# A nanobody against a zinc-ribbon 15 domain-containing protein

The nanobody covers two kinds of surface on its target, a zinc-ribbon 15 domain-containing protein. One is a set of strands that presents aromatic and aliphatic side chains among polar ones. The other is a long loop region toward the C-terminus, carrying tyrosine, histidine and leucine.

Target sequence: MIFIGSIAQGQKDLGFIQTLICKKCGRYSSVSVFMVYTYFSFFFIPLFKWGKKYYAVSNCCQTTFSIPDEIGKAIARGEAVTLREDDLEIVGTSVSYAHCPDCGFLLSSEYTYCPKCGRKL

Starting nanobody: EVQLLESGGGEVQPGGSLRLSCAASGFTVSDNIMSWYRQAPGKQREWVSTIYSDGNTDYAESVKGRFTISRDNAKNTLYLQMSSLRAEDTAVYYCAKETVIIPGIGPFQYIYWGQGTLVTVKP

Residues are numbered sequentially along each chain, without an antibody numbering scheme. At the start, the binder's CDR3 lies across the target's strands around Gln11, Phe34 and Tyr55 and reaches its loop residues Tyr97 and Leu106. CDR2 and the framework meet the target near His99. All structures and binding effects described here are computed, and confirming them would take experiments.

## Ile102Pro

Ile102Pro, in CDR3, is predicted to be deleterious relative to the starting design. The isoleucine rests against target Gly92 and Tyr97, and its backbone hydrogen-bonds to target Thr64. The proline variant has no reliably modelled binding position, so its contacts cannot be compared. Proline lacks an amide hydrogen and restricts the backbone, either of which could disrupt the link to the target's strand.

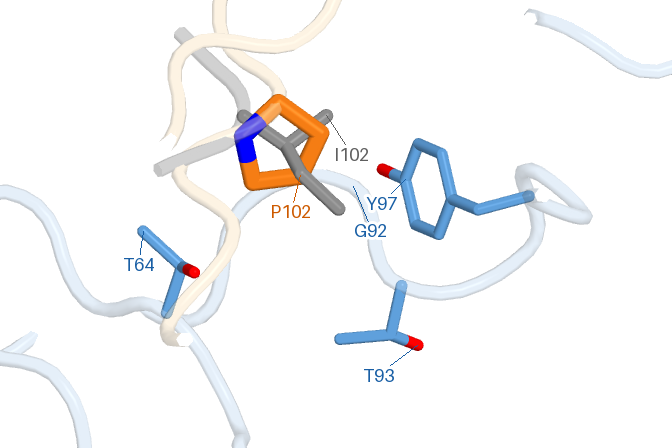
Ile102Pro, with the old side chain in gray, the new one in orange, and target Thr64, Gly92, Thr93 and Tyr97 in blue. Dashes in these pictures mark polar contacts in a single prediction; some don't hold up in repeat predictions, and the text doesn't count them.

## Ile101Phe

The neighboring CDR3 edit, Ile101Phe, is predicted to be neutral and is not kept. Both side chains touch target Gln11, Phe34 and Val36, but the ring exchanges target Tyr55 for Val57 and Thr64. Among other shifts, binder Ile102 loses contact with target Gly92 and Tyr97, while binder Ile33 picks up that tyrosine. This largely hydrophobic patch seems to accept a larger residue, with gains and losses cancelling.

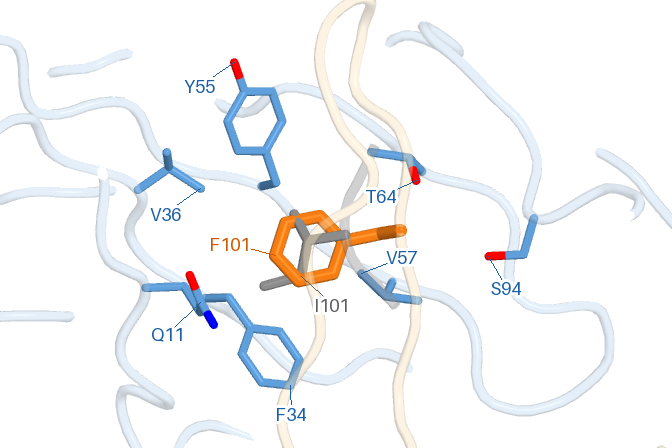
Ile101Phe among target Gln11, Phe34, Val36, Tyr55, Val57 and Thr64.

## Ser35Met

With Ser35Met in CDR1, computed binding goes down sharply, and the starting design stays in place. The small serine only grazes target His99, and the methionine variant cannot be placed on the target with confidence. A long side chain may crowd the binder residues that surround this histidine.

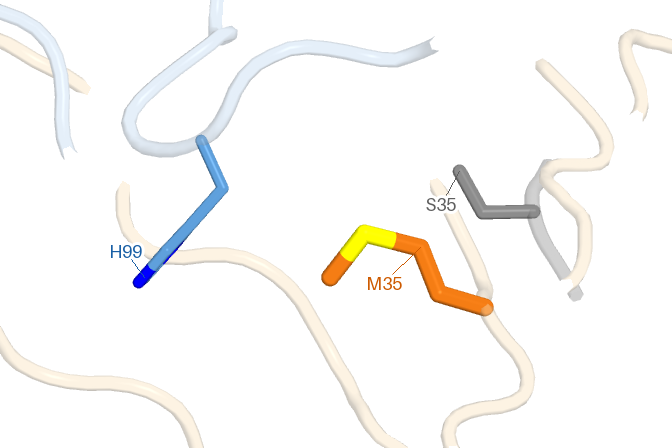
Ser35Met beside target His99.

## Ile102Thr

Ile102Thr in CDR3 is predicted to be beneficial. Threonine keeps the backbone hydrogen bond to target Thr64 and adds a side-chain bond to the same residue, giving up isoleucine's contacts with target Gly92 and Tyr97. It is branched like isoleucine, but its hydroxyl appears better matched to this polar partner. The variant becomes the best design so far.

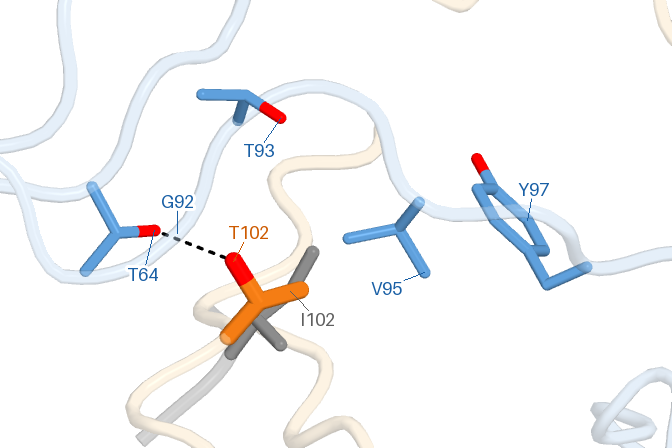
Ile102Thr with target Thr64, Gly92, Thr93, Val95 and Tyr97.

## Asp58Thr/Gln109His

The variant adding Asp58Thr in CDR2 and Gln109His in CDR3 is predicted to bind much more tightly. Binder Asp58 hardly reaches target His99, whereas threonine settles against target Pro101. Binder Gln109 leans on target Leu106. Histidine keeps that contact, adds target Ala98 and hydrogen-bonds to the backbone of target Leu107, while its own backbone bonds to target Gln11.

Elsewhere, binder Tyr37 gains a hydrogen bond to target His99 and binder Tyr52 gains one to the backbone of target Ala98, although binder Glu61 loses its backbone bond to target Pro101. The target's loop seems better seated overall, but this variant cannot divide the credit. Both edits are carried forward with Thr102.

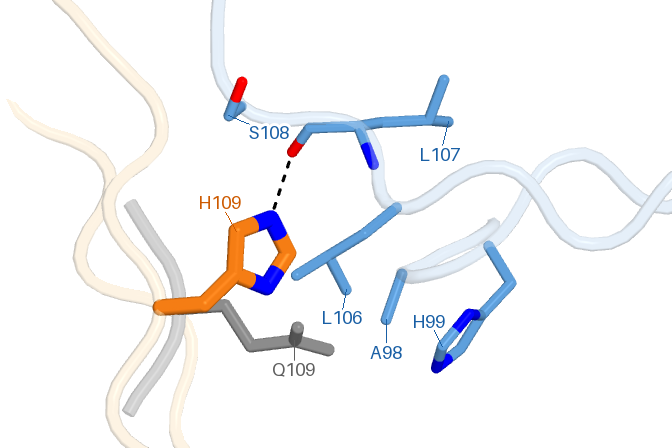
Gln109His with target Ala98, His99, Leu106, Leu107 and Ser108.

## Tyr52Ser/Phe108Tyr

Combining Tyr52Ser in CDR2 with Phe108Tyr in CDR3 is computed to be unfavorable. Binder Tyr52 lies against target Tyr97 and bonds to the backbone of target Ala98, while the much shorter serine makes no lasting contact. At binder position 108, either ring touches target Gln9 and Val36. Losing Tyr52 is therefore the likelier cause, although the edits are not tested separately. Neither is kept.

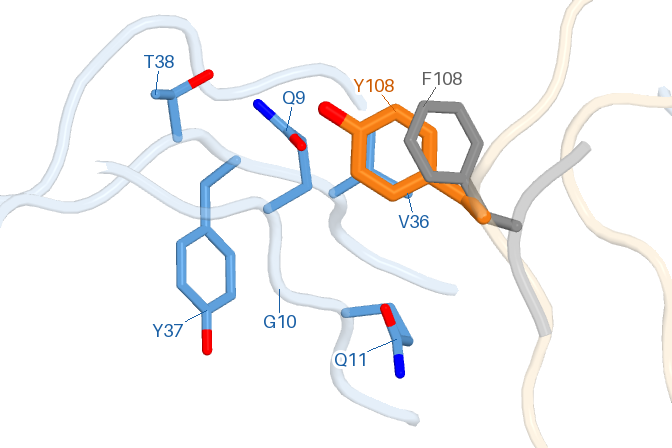
Phe108Tyr near target Gln9, Gly10, Gln11 and Val36.

## Pro107Asn

With Pro107Asn in CDR3, computed binding goes up. Proline sits against target Ser108 and Ser109. Asparagine retains the contact with target Ser108 and forms a backbone-to-backbone hydrogen bond with it. The gain may owe more to freeing the main chain from proline's ring than to the asparagine side chain itself. Asn107 joins Thr58, Thr102 and His109 in the best design so far.

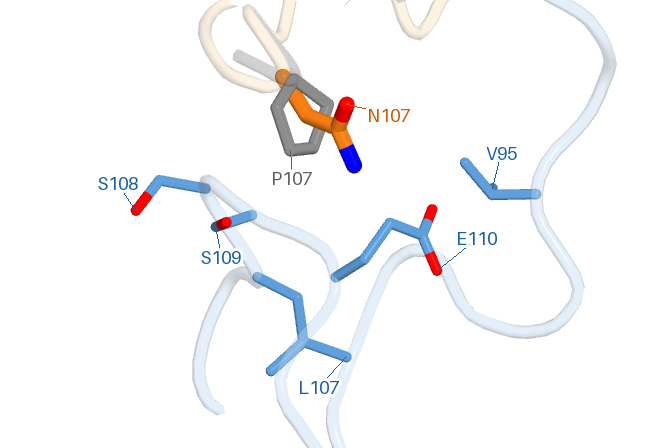
Pro107Asn alongside target Leu107, Ser108, Ser109 and Glu110.

## Pro103Phe/His109Trp

The CDR3 pair Pro103Phe/His109Trp is predicted to be very harmful and is dropped. Binder Pro103 rests on target Tyr55, but phenylalanine meets target Val91 instead. Tryptophan preserves histidine's hydrogen bonds, touching target Val95 in place of Leu107. Farther away, binder Trp47 and Thr58 lose contact with target Cys103 and Pro101, respectively. The added bulk may shift how the loop sits, though neither edit can be singled out.

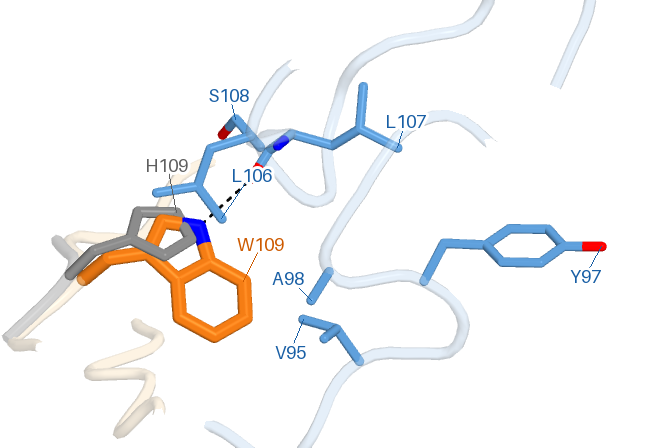
His109Trp with target Val95, Tyr97, Ala98, Leu106 and Leu107.

## Pro103Ala/Asn107Gly

The variant with Pro103Ala/Asn107Gly, both in CDR3, is predicted to bind more weakly and is set aside. Alanine still touches target Tyr55, but glycine loses the backbone pairing with target Ser108 and only brushes it. That lost bond is a plausible cause. Both edits also make the backbone more flexible, which could raise the cost of ordering CDR3.

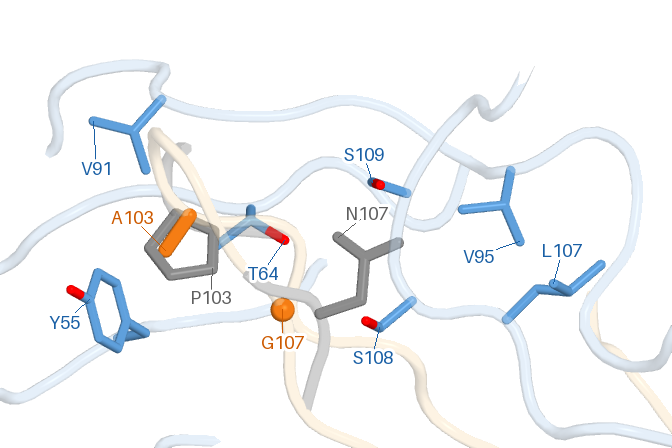
Pro103Ala and Asn107Gly with target Tyr55, Val91, Leu107 and Ser108.

## Ser35Gln/His109Asn

Ser35Gln in CDR1 together with His109Asn in CDR3 is predicted to be strongly deleterious, and neither is retained. Glutamine gains a hydrogen bond to target His99, but binder Tyr37 loses its bond to that histidine and binder Trp47 no longer lies against it. Asparagine keeps target Gln11 and Leu106 as partners while losing Ala98 and Leu107. Crowding at binder position 35 and shorter reach at 109 could both contribute. A new hydrogen bond may be worth little when established contacts disappear around it.

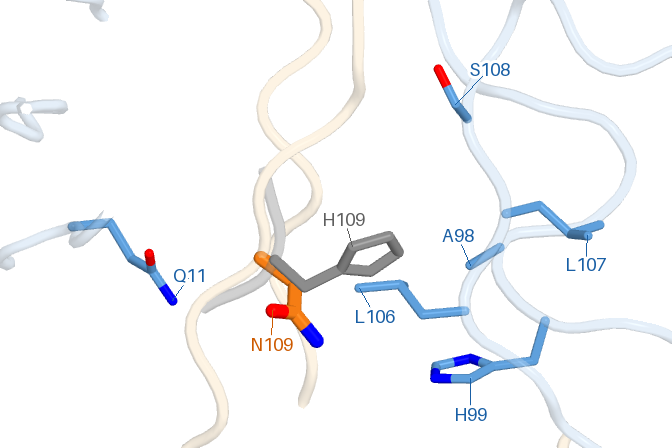
His109Asn with target Gln11, Ala98, His99, Leu106 and Leu107.

## Tyr112His

Tyr112His, at the end of CDR3, is predicted to be harmless but brings no clear gain, so tyrosine stays. Either ring hydrogen-bonds to target Asp13 and touches target Phe34, which probably explains the tolerance. Histidine fits less closely against the aspartate, while binder Lys97 gains a hydrogen bond to target Asn59.

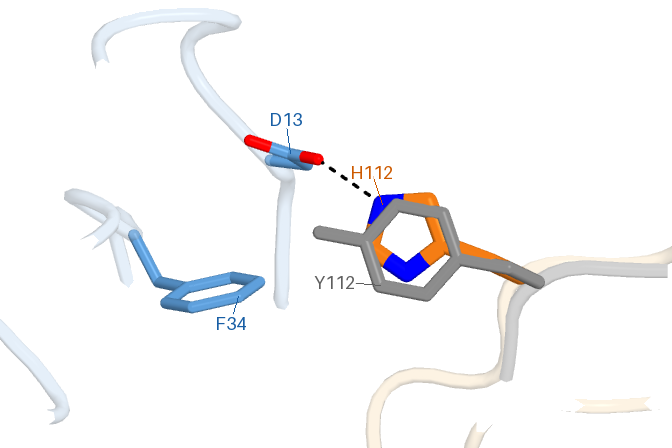
Tyr112His beside target Asp13 and Phe34.

## Thr102Ile

When Thr102Ile restores the starting residue in CDR3, computed binding goes down. In the best design so far, the threonine side chain hydrogen-bonds to target Thr64 and to the backbone of target Thr93. Isoleucine keeps the main-chain bond to target Thr64 and touches target Gly92 and Val95, which apparently does not make up for the missing hydroxyl. This agrees with the forward edit in a different background, and threonine stays.

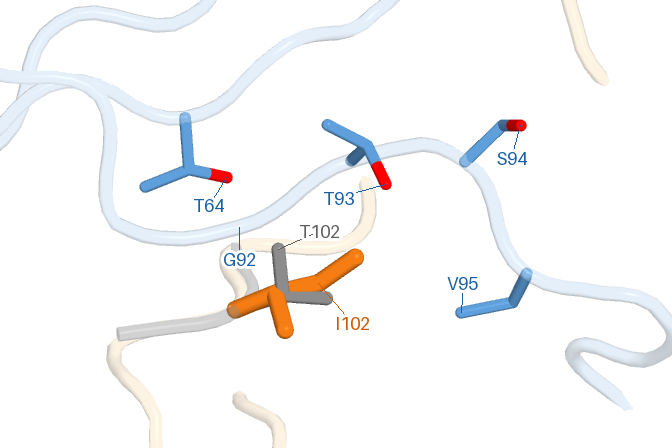
Thr102Ile with target Thr64, Gly92, Thr93 and Val95.

## Thr102Ile/His109Gln

The double CDR3 reversion Thr102Ile/His109Gln is computed to be highly unfavorable and is not kept. The threonine's side-chain bonds vanish again. Glutamine holds on to target Gln11 and Leu106, but loses target Ala98 and Leu107, including the hydrogen bond to the latter's backbone. The drop is larger than for Thr102Ile alone, which suggests that binder His109 contributes in its own right.

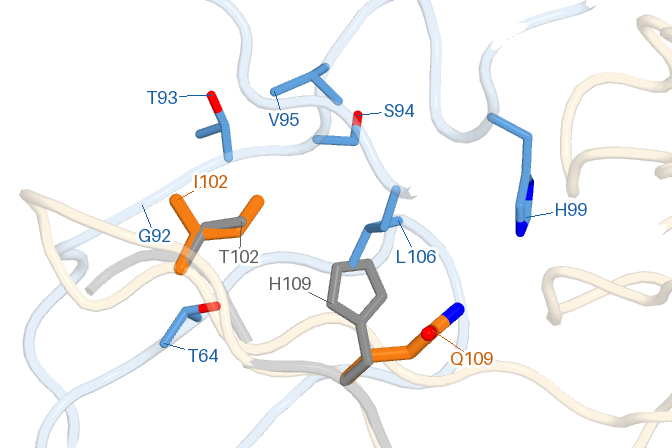
Thr102Ile and His109Gln with target Thr64, Gly92, Thr93, His99 and Leu106.

## Tyr110Trp

With Tyr110Trp in CDR3, the nanobody is predicted to bind far more weakly, so tyrosine remains. Both residues lie against target Gln11, Lys12, Asp13 and Phe34. Binder Tyr112 loses target Phe34 and binder Phe108 gains target Gln11, hinting that the larger ring disturbs its neighbors. These small changes do not explain the size of the loss.

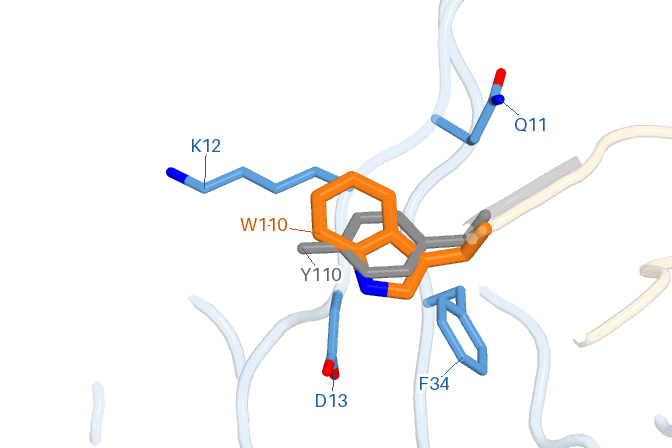
Tyr110Trp against target Gln11, Lys12, Asp13 and Phe34.

## His109Arg

His109Arg in CDR3 is predicted to be severely harmful, and histidine is retained. Arginine preserves the hydrogen bonds to target Gln11 and Leu107, but no longer nestles against that leucine. Binder Asp31, Trp47 and Tyr110 also lose contacts with target Gln62, Cys103 and Lys12, respectively. A long, flexible, charged side chain seems a poor substitute for a compact ring here, even with the same bonding partners.

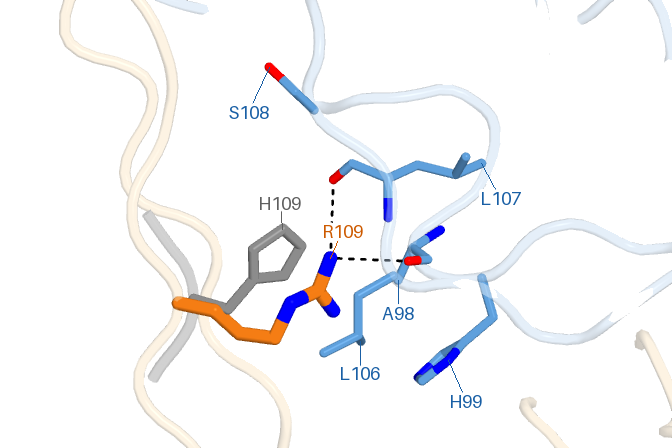
His109Arg with target Ala98, His99, Leu106, Leu107 and Ser108.

## The resulting design

The best design overall carries Asp58Thr/Ile102Thr/Pro107Asn/Gln109His. It is predicted to bind much more tightly than the starting nanobody, and its interface is modelled with confidence.

Final nanobody: EVQLLESGGGEVQPGGSLRLSCAASGFTVSDNIMSWYRQAPGKQREWVSTIYSDGNTTYAESVKGRFTISRDNAKNTLYLQMSSLRAEDTAVYYCAKETVITPGIGNFHYIYWGQGTLVTVKP

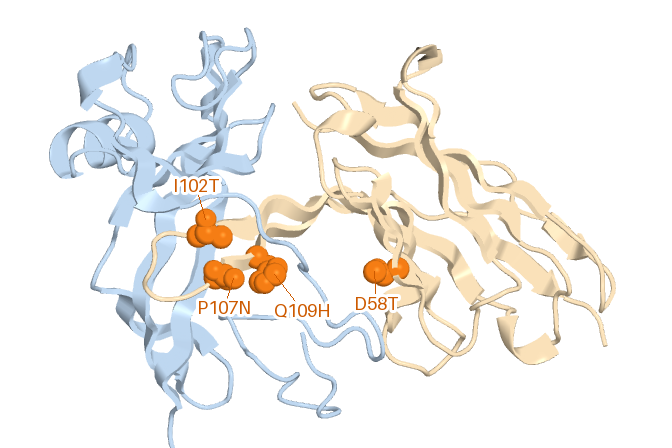
The whole final complex, with the target in pale blue, the binder in pale orange and the side chains that differ from the start as orange spheres.

## What this target wants from a binder

The predictions favor a CDR3 that covers the target's hydrophobic strand surface and hydrogen-bonds to the backbone of its loop region. The clearest preferences are threonine at binder position 102, whose hydroxyl reaches target Thr64 and Thr93, and histidine at 109, which fits among target Ala98, Leu106 and Leu107. At binder position 107 they favor a residue that pairs its backbone with target Ser108, as asparagine does.

On the strands, the predictions favor keeping binder Tyr110. There is more latitude at binder position 101, which accepts isoleucine or phenylalanine, and at 112, which accepts tyrosine or histidine. Around target Tyr97 and His99, the favored design has aromatic binder residues Tyr37, Trp47 and Tyr52, a hydrogen-bonding Glu98 and a small Ser35. Of these, Tyr37, Trp47 and Glu98 are supported by contacts alone, while the evidence for binder Tyr52, Thr58 and Pro103 comes from paired edits.

The predictions argue against proline at binder position 102, long side chains at 35, tryptophan at 110 and arginine at 109. Every variant that replaces His109 is computed to bind much more weakly, though most also carry another edit. Overall, the computed gains come with compact polar residues that add hydrogen bonds, and no variant that introduces a bulky aromatic side chain is predicted to help.